Target, the HicB-like antitoxin of toxin-antitoxin system domain-containing protein from Burkholderia ambifaria: MSTIMEFPIAIHKDDGSVYGVTVPDIPGVHSWGETIEDAIKNTGVAIASHVKTLIDLGEDAGFTCSTIEELAGKPDYAGAVWALVKVDIPVSRMTGNLKS

Starting nanobody, numbered sequentially along its chain: QVQLVETGGGLVQAGGSLRLSCAASGNIANSVIMGWFRQAPGKQRELVAAIYLLGFTLYADSVKGRFTISRDNTKGSVYLQMNSLKPEDTAVYYCAALSPSSPTRFDEYWGRGTQVTVSS

Computed backbone of the complex, before any changes:
């Protein structure tokens, strides 16, 4: 049993040579890529791996997913390119407090 | 001045193996991502392998099953074991690391590169 969640991801490329990615709703998950498409793909894998680790440890994997509109207005995210990444969240025996 | 230092490159015949090492100093050892990029003459740089602080890994399709990335978080070292080398693996290999500097910015750290040459 699983549910699909959509996480906003912030992608940026400063004067450096790779795209860096943050996931505002999951602190500690970061990613990178040589192209925006690679950055998106790599971030999907990173989120899935992080969530699986939480579930394997018996931690609550309930997340609140922000909208891009809520996040993009914040000065910390100025200049970011936004994408939504869909991730299947396994819901085995847990009743999470998920809000759409 | 010291950032990332690669060692282990060299000349090897096709089918051979090399192990690259990348030593990091200071707070670079706490980078959330470290990895290896390569660039052959006249080609765009490409990601070869990456390892996250939590241990999961990503590989370019062209090296899956042949290359293995690993990381020693206590020393801040990253390694690339390269097996079954092919002439098309010939390139300068760069170690790289990303550390967050703000919620949406990263500091990038790059080594000077080490040459890997695979002869037929």
């Amino acid at each position: 049993m699983s549910t699909i969640m959509e996480f906003p991801i912030a992608i940026h490329k400063d004067d450096g040579s790779v795209y860096g990615v943050t996931v505002p709703d999951i602190p500690g998950v970061h990613s990178w890529g040589e192209t925006i498409e690679d950055a998106i793909k790599n971030t999907g894998v990173a989120i899935a791996s992080h969530v699986k680790t939480l579930i394997d440890l018996g931690e609550d994997a309930g997340f609140t997913c922000s909208t891009i509109e809520e996040l993009a207005g914040k000065p910390d995210y100025a200049g970011a390119v936004w994408a939504l990444v869909k991730v299947d969240i396994p819901v085995s025996r847990m009743t999470g407090n998920l809000k759409s | 001045q010291v950032q990332l230092v690669e060692t282990g490159g060299g000349l090897v015949q096709a089918g051979g193996s090399l192990r690259l090492s990348c030593a990091a100093s200071g707070n670079i050892a706490n980078s959330v991502i470290m990895g290896w990029f390569r660039q052959a003459p006249g080609k765009q740089r490409e990601l070869v392998a990456a390892i996250y602080l939590l241990g999961f890994t990503l590989y370019a399709d062209s090296v899956k099953g042949r290359f293995t990335i690993s990381r020693d978080n206590t020393k801040g070292s990253v390694y690339l074991q390269m097996n079954s080398l092919k002439p098309e693996d010939t390139a300068v290999y760069y170690c790289a690391a990303l550390s967050p500097s703000s919620p949406t910015r990263f500091d990038e750290y790059w080594g000077r590169g080490t040459q890997v040459t695979v002869s037929s």

All structures and binding effects described here are predicted by computation, not measured in a laboratory.

## A50V + A96Y

What happens when A50V + A96Y enlarges alanines in CDR2 and CDR3? The variant ranks lower than the starting design, which remains the reference. Both alanines lie against the target's Trp32, and with the larger residues no reliable binding arrangement emerges. Crowding is a likely cause, though either substitution could be responsible.

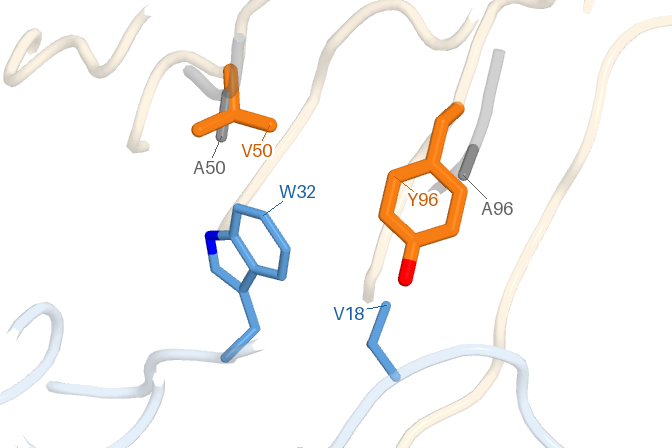
A50V + A96Y near target Val18 and Trp32, with old side chains gray, new ones orange and target residues blue. Each close-up shows one of several predicted models, with close polar atoms joined by dashes; the text counts only contacts that most of the models share.

## P103F

How does an aromatic ring in CDR3, P103F, fare? It is predicted to be neutral and is set aside. Pro103 only grazes the target's Thr22 and Asp76, whereas Phe103 rests on Asp76 and makes a backbone hydrogen bond to Thr22. Its neighbor Thr104 loses hydrogen bonds to target His12 and Asp76, which may cancel the gain.

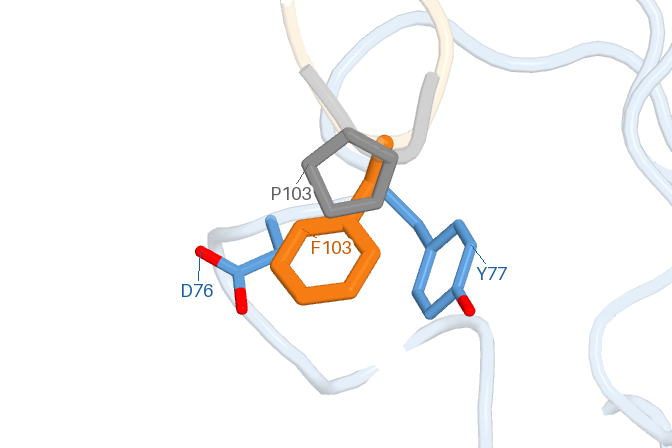
P103F beside target Asp76 and Tyr77.

## R105K + F106L

What does R105K + F106L do in CDR3? Predicted affinity holds steady, and the reference stays. Arg105's salt bridge with target Asp14 dwindles to a faint contact with lysine. Leu106 keeps the phenylalanine's contacts with target Gly20 and His30 but loses Val21 and Thr22. The lost interactions appear dispensable in this setting.

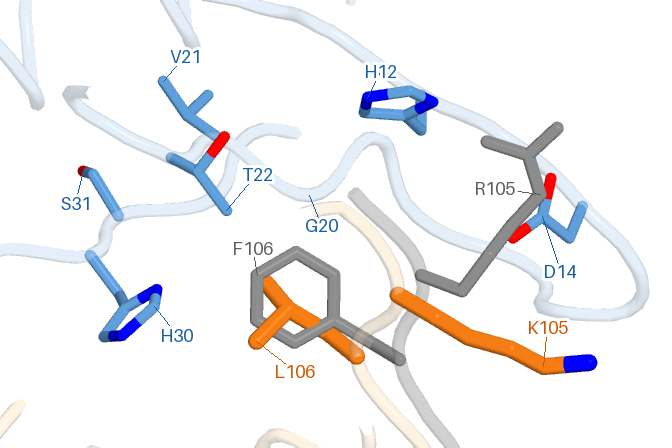
R105K + F106L with target Asp14, Gly20, Val21, Thr22 and His30.

## V32F + L98D

How does V32F + L98D, spanning CDR1 and CDR3, compare? It is predicted to bind more weakly and is dropped. In the reference, Val32 touches target His30, and Leu98 lies against target Val18 and Trp32. The variant cannot be placed with confidence. A carboxylate may be costly on that nonpolar patch, or the added ring may not fit.

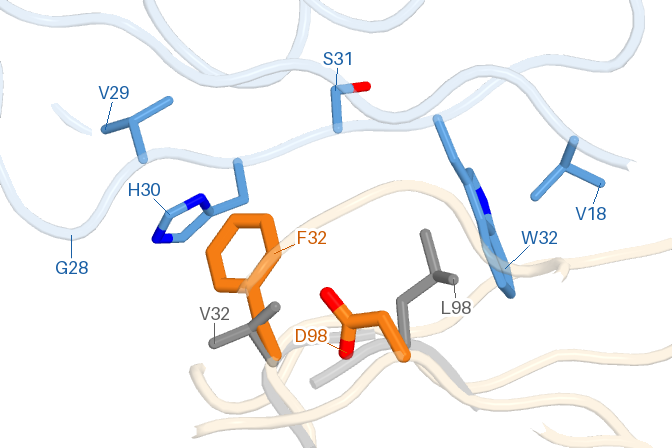
V32F + L98D laid onto the earlier design's pose, near target Val18, His30 and Trp32.

## V32I

What about V32I, which adds one carbon in CDR1? The variant ranks level with the reference and is not kept. Isoleucine meets target His30 just as valine does, so the extra carbon seems to find nothing new. The binder's Tyr52 also loses some packing against target Ser31.

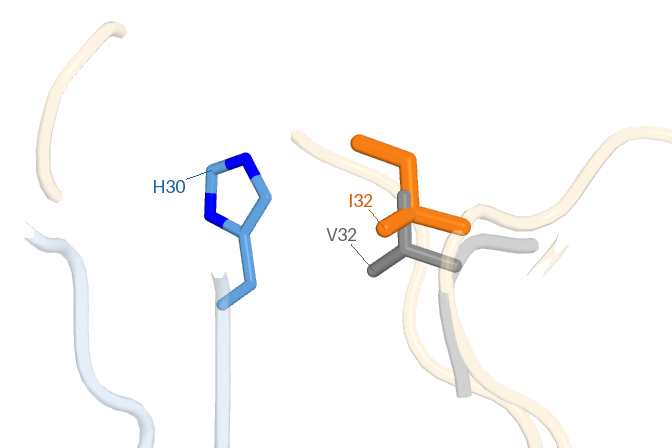
V32I next to target His30.

## T104Q

Does the longer polar side chain of T104Q matter in CDR3? The prediction is essentially unchanged, so threonine stays. Gln104 retains the backbone hydrogen bond to target His12 and the packing against Asp76 and Tyr77. Threonine's hydrogen bond to the Asp76 backbone disappears, apparently at little cost.

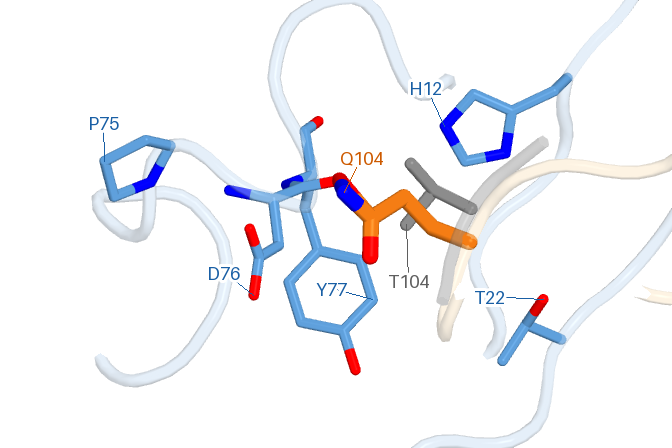
T104Q among target His12, Asp76 and Tyr77.

## S31D

What follows from placing an acid in CDR1 with S31D? Predicted affinity rises, and this variant becomes the reference. The binder's Ser31 has no consistent partner, and Asp31 merely brushes target His30, so direct contact explains little.

Elsewhere, binder Leu54 and Phe56 gain contacts with the target's helical Thr53 and Val45, and Pro103 reaches Tyr77, while Val32 leaves His30 and Thr104 loses packing with Asp76. The binder may be settling slightly differently.

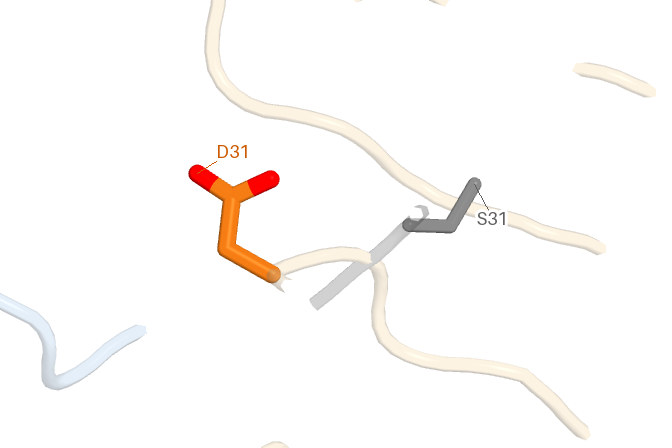
S31D with the old binder laid onto the new pose and no target residue close enough to draw.

## L98R + E108T

How does L98R + E108T, which makes CDR3 more positive, perform? It comes out ahead in the prediction, and both substitutions are carried forward. In the outgoing reference, Leu98 touches only target Trp32. Arg98 keeps that contact, reaches Gly20 and His30, and hydrogen-bonds to His30 and the target's Ser31 backbone.

Thr108 gives up the glutamate's hydrogen bonds to target Ser17 and Val18 and sits against Trp32, while framework Trp110 picks up a bond to Ser17. Arginine's mix of a nonpolar stem and a polar tip plausibly suits this surface, but the pair shares the credit.

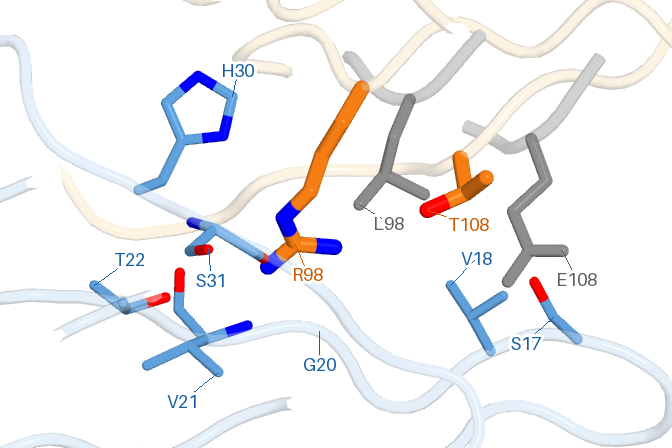
L98R + E108T with target Ser17, Val18, Gly20, His30 and Ser31.

## L58T

What is the effect of L58T in CDR2? It is predicted to be deleterious, so leucine stays. Leu58 leans on Asn42 in the target's helix, whereas the shorter, more polar threonine only skims Val45. Reach probably matters here, though the hydrogen bonds from Arg98 to target His30 and from Trp110 to target Ser17 also vanish.

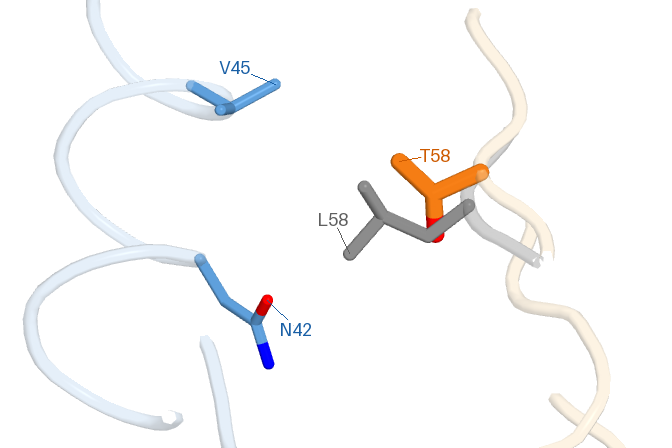
L58T beside target Asn42 and Val45.

## R98K

What happens when R98K swaps one positive side chain for another in CDR3? The variant comes out behind in the prediction and is discarded. Lys98 keeps only the contact with target Trp32, losing Gly20 and the hydrogen bonds to His30 and the Ser31 backbone. Charge alone thus seems insufficient, and arginine's flat, hydrogen-bonding tip is the likelier asset.

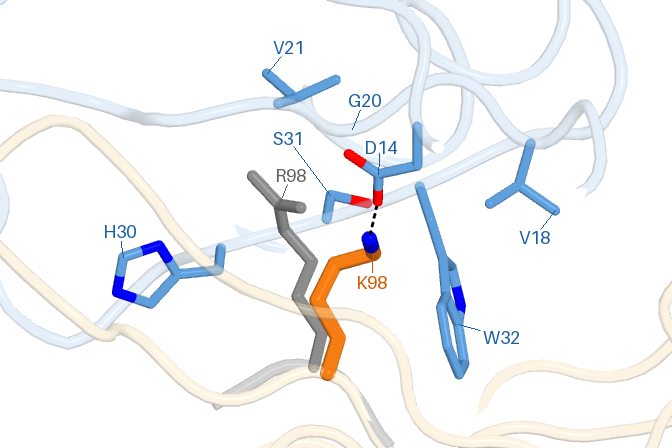
R98K with target Gly20, His30, Ser31 and Trp32.

## I33Q

How does an amide in CDR1, I33Q, compare? Predicted affinity falls sharply, and isoleucine is retained. Ile33 lies across target His30, Ser31 and Trp32. Gln33 still touches both rings and adds a hydrogen bond to the His30 backbone, but it loses Ser31, and Arg98 parts from His30. The new bond apparently cannot replace the fit of a compact hydrophobic side chain.

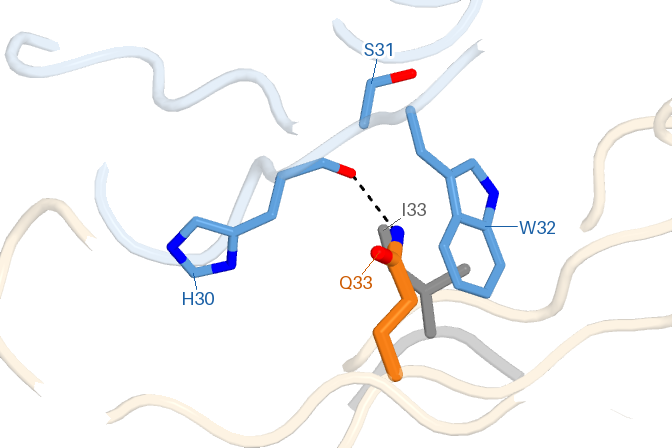
I33Q against target His30, Ser31 and Trp32.

## Y52F

What does removing a hydroxyl from CDR2 with Y52F do? The variant is predicted to bind much more weakly and is not adopted. Tyr52 hydrogen-bonds to target Ser31 and touches both Ser31 and Ala46, while Phe52 keeps only Ala46. Framework Arg45 also loses its salt bridge with target Glu34. The hydroxyl may help hold the wider interface in register.

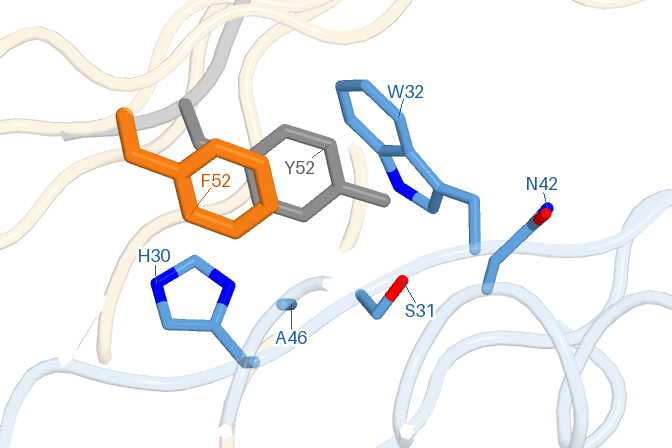
Y52F with target Ser31, Trp32 and Ala46.

## M34Y

How does M34Y, at the end of CDR1, fare? It is predicted to be beneficial and joins the reference. Methionine and tyrosine both make only marginal contact with target Trp32, and no other contacts change, so the interface does not explain the gain. This position usually faces a nanobody's core, which makes an effect on loop support conceivable.

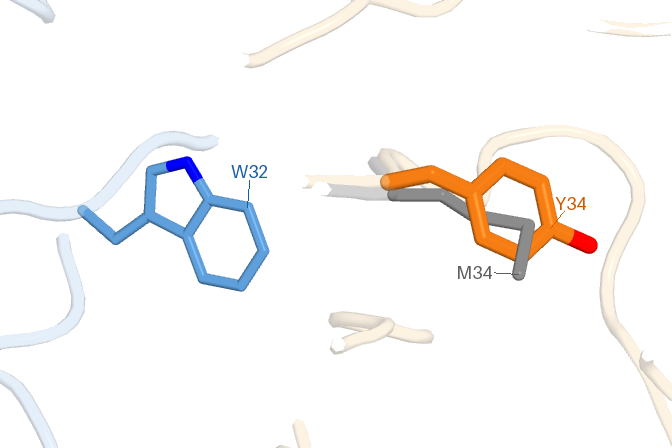
M34Y near target Trp32.

## S99D

What comes of adding an acid to CDR3 with S99D? The variant ranks lower, and serine is kept. Ser99 just grazes target His30, and Asp99 finds no lasting partner. The cost may be indirect: binder Asp31 loses a backbone hydrogen bond to His30, Ile33 loses target Ser31, and framework Glu46 comes close to the like-charged target Glu34.

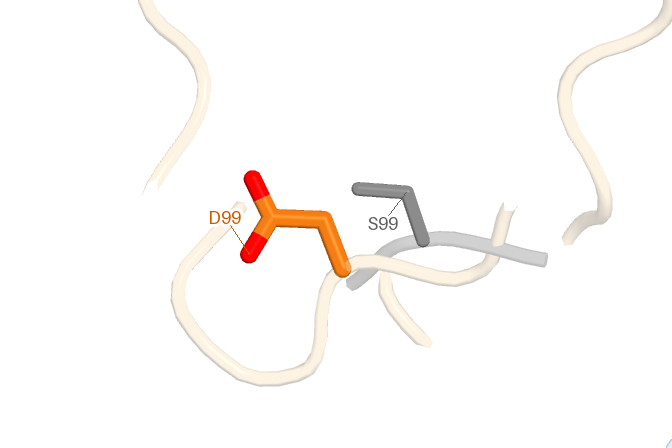
S99D, with no target residue near enough to be drawn.

## I33F

What about an aromatic side chain in CDR1, I33F? It comes out far behind in the prediction, leaving the reference intact. Where Ile33 fits against target His30, Ser31 and Trp32, phenylalanine yields no dependable model of the complex. Taken with the glutamine result, this suggests that the site needs a particular shape as well as hydrophobicity.

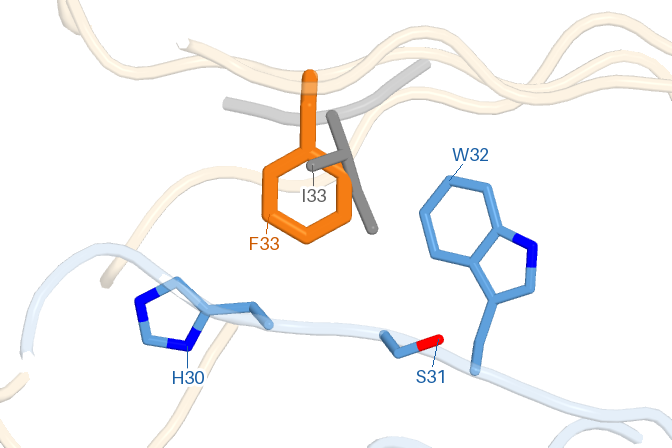
I33F with target His30, Ser31 and Trp32.

## L54N + L58R

How does CDR2 respond to L54N + L58R? Predicted affinity drops steeply, and both leucines stay. The binder's Leu54 nestles against the target's His50, Thr53 and Leu54, while Leu58 meets Asn42 on the same helix. With the polar replacements, the binding arrangement becomes uncertain. Loss of nonpolar packing is a reasonable inference, consistent with L58T, but the two effects cannot be separated.

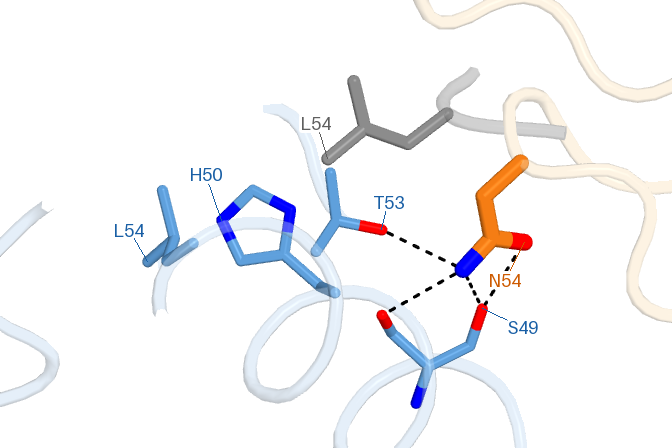
L54N beside target Ser49, His50, Thr53 and Leu54.

## R98Q + F106V

What does R98Q + F106V do in CDR3? The variant is predicted to bind more tightly and becomes the reference. Gln98 loses arginine's contact with target Gly20 but keeps His30, Trp32 and the hydrogen bond to the Ser31 backbone. It also bonds to His30, which Arg98 no longer does in the outgoing reference.

Val106 trades the phenylalanine's His30 contact for Gly20 and a backbone hydrogen bond to target His12. Nearby, Pro100 reaches His30 and the Pro103 backbone bonds to target Thr22. Neither substitution is isolated, but together with the lysine result this points to hydrogen bonding over charge at position 98.

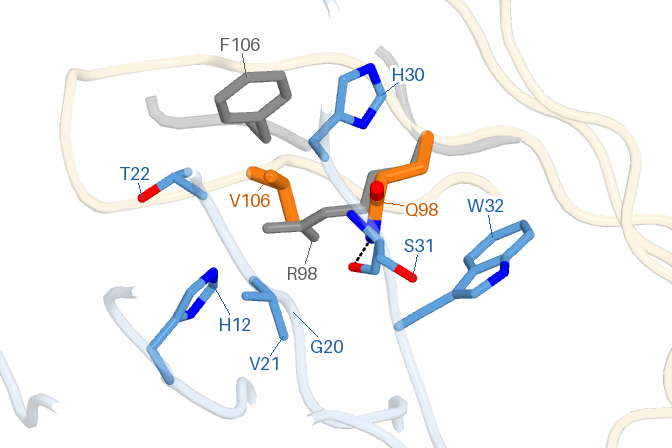
R98Q + F106V with target His12, Gly20, His30, Ser31 and Trp32.

## A97L + P103I

How does the more hydrophobic CDR3 of A97L + P103I compare? It is predicted to be neutral and is not carried forward. Leu97, like alanine, hardly reaches target Trp32. Ile103 preserves the backbone bond to target Thr22 and the Tyr77 contact, and adds Pro24 and Asp76. As with P103F, extra contact here brings no evident benefit.

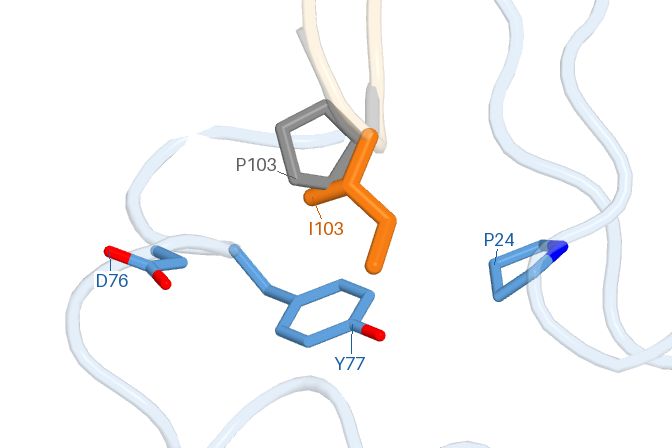
P103I among target Pro24, Asp76 and Tyr77.

## What the predictions favor

The best design carries S31D + M34Y + L98Q + F106V + E108T. It ranks far higher than the starting nanobody, and its interface is predicted with confidence.

Final sequence: QVQLVETGGGLVQAGGSLRLSCAASGNIANDVIYGWFRQAPGKQRELVAAIYLLGFTLYADSVKGRFTISRDNTKGSVYLQMNSLKPEDTAVYYCAAQSPSSPTRVDTYWGRGTQVTVSS

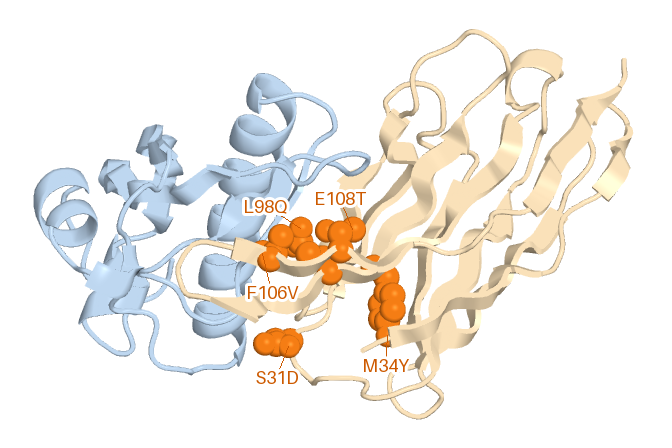
The whole final complex, with the target pale blue, the binder pale orange and side chains that differ from the start as orange spheres.

The predictions favor a close fit around the target's His30, Ser31 and Trp32. Binder position 33 does best with compact, hydrophobic isoleucine, and position 52 with a tyrosine whose hydroxyl reaches Ser31. Position 98 appears to want a side chain, such as glutamine or arginine, that can lie along Trp32 while hydrogen-bonding to His30 and the Ser31 backbone. Ala50, Ala96 and Thr108 complete the surround of Trp32.

On the target's helix, the favored surface is nonpolar, formed by binder Leu54, Phe56 and Leu58. Framework Phe37, Arg45 and Trp110 engage target Ser17, Val18 and Glu34, though they are never varied. Binder positions 103 to 106 are more tolerant, perhaps because several of their hydrogen bonds use the backbone. Asp31 and Tyr34 are favored for reasons the contacts leave unclear.

The predictions argue against glutamine or phenylalanine at binder position 33, removing the Tyr52 hydroxyl, lysine at 98, aspartate at 99 and polar replacements for Leu54 and Leu58. They also disfavor enlarging Ala50 and Ala96 together, or combining phenylalanine at 32 with aspartate at 98.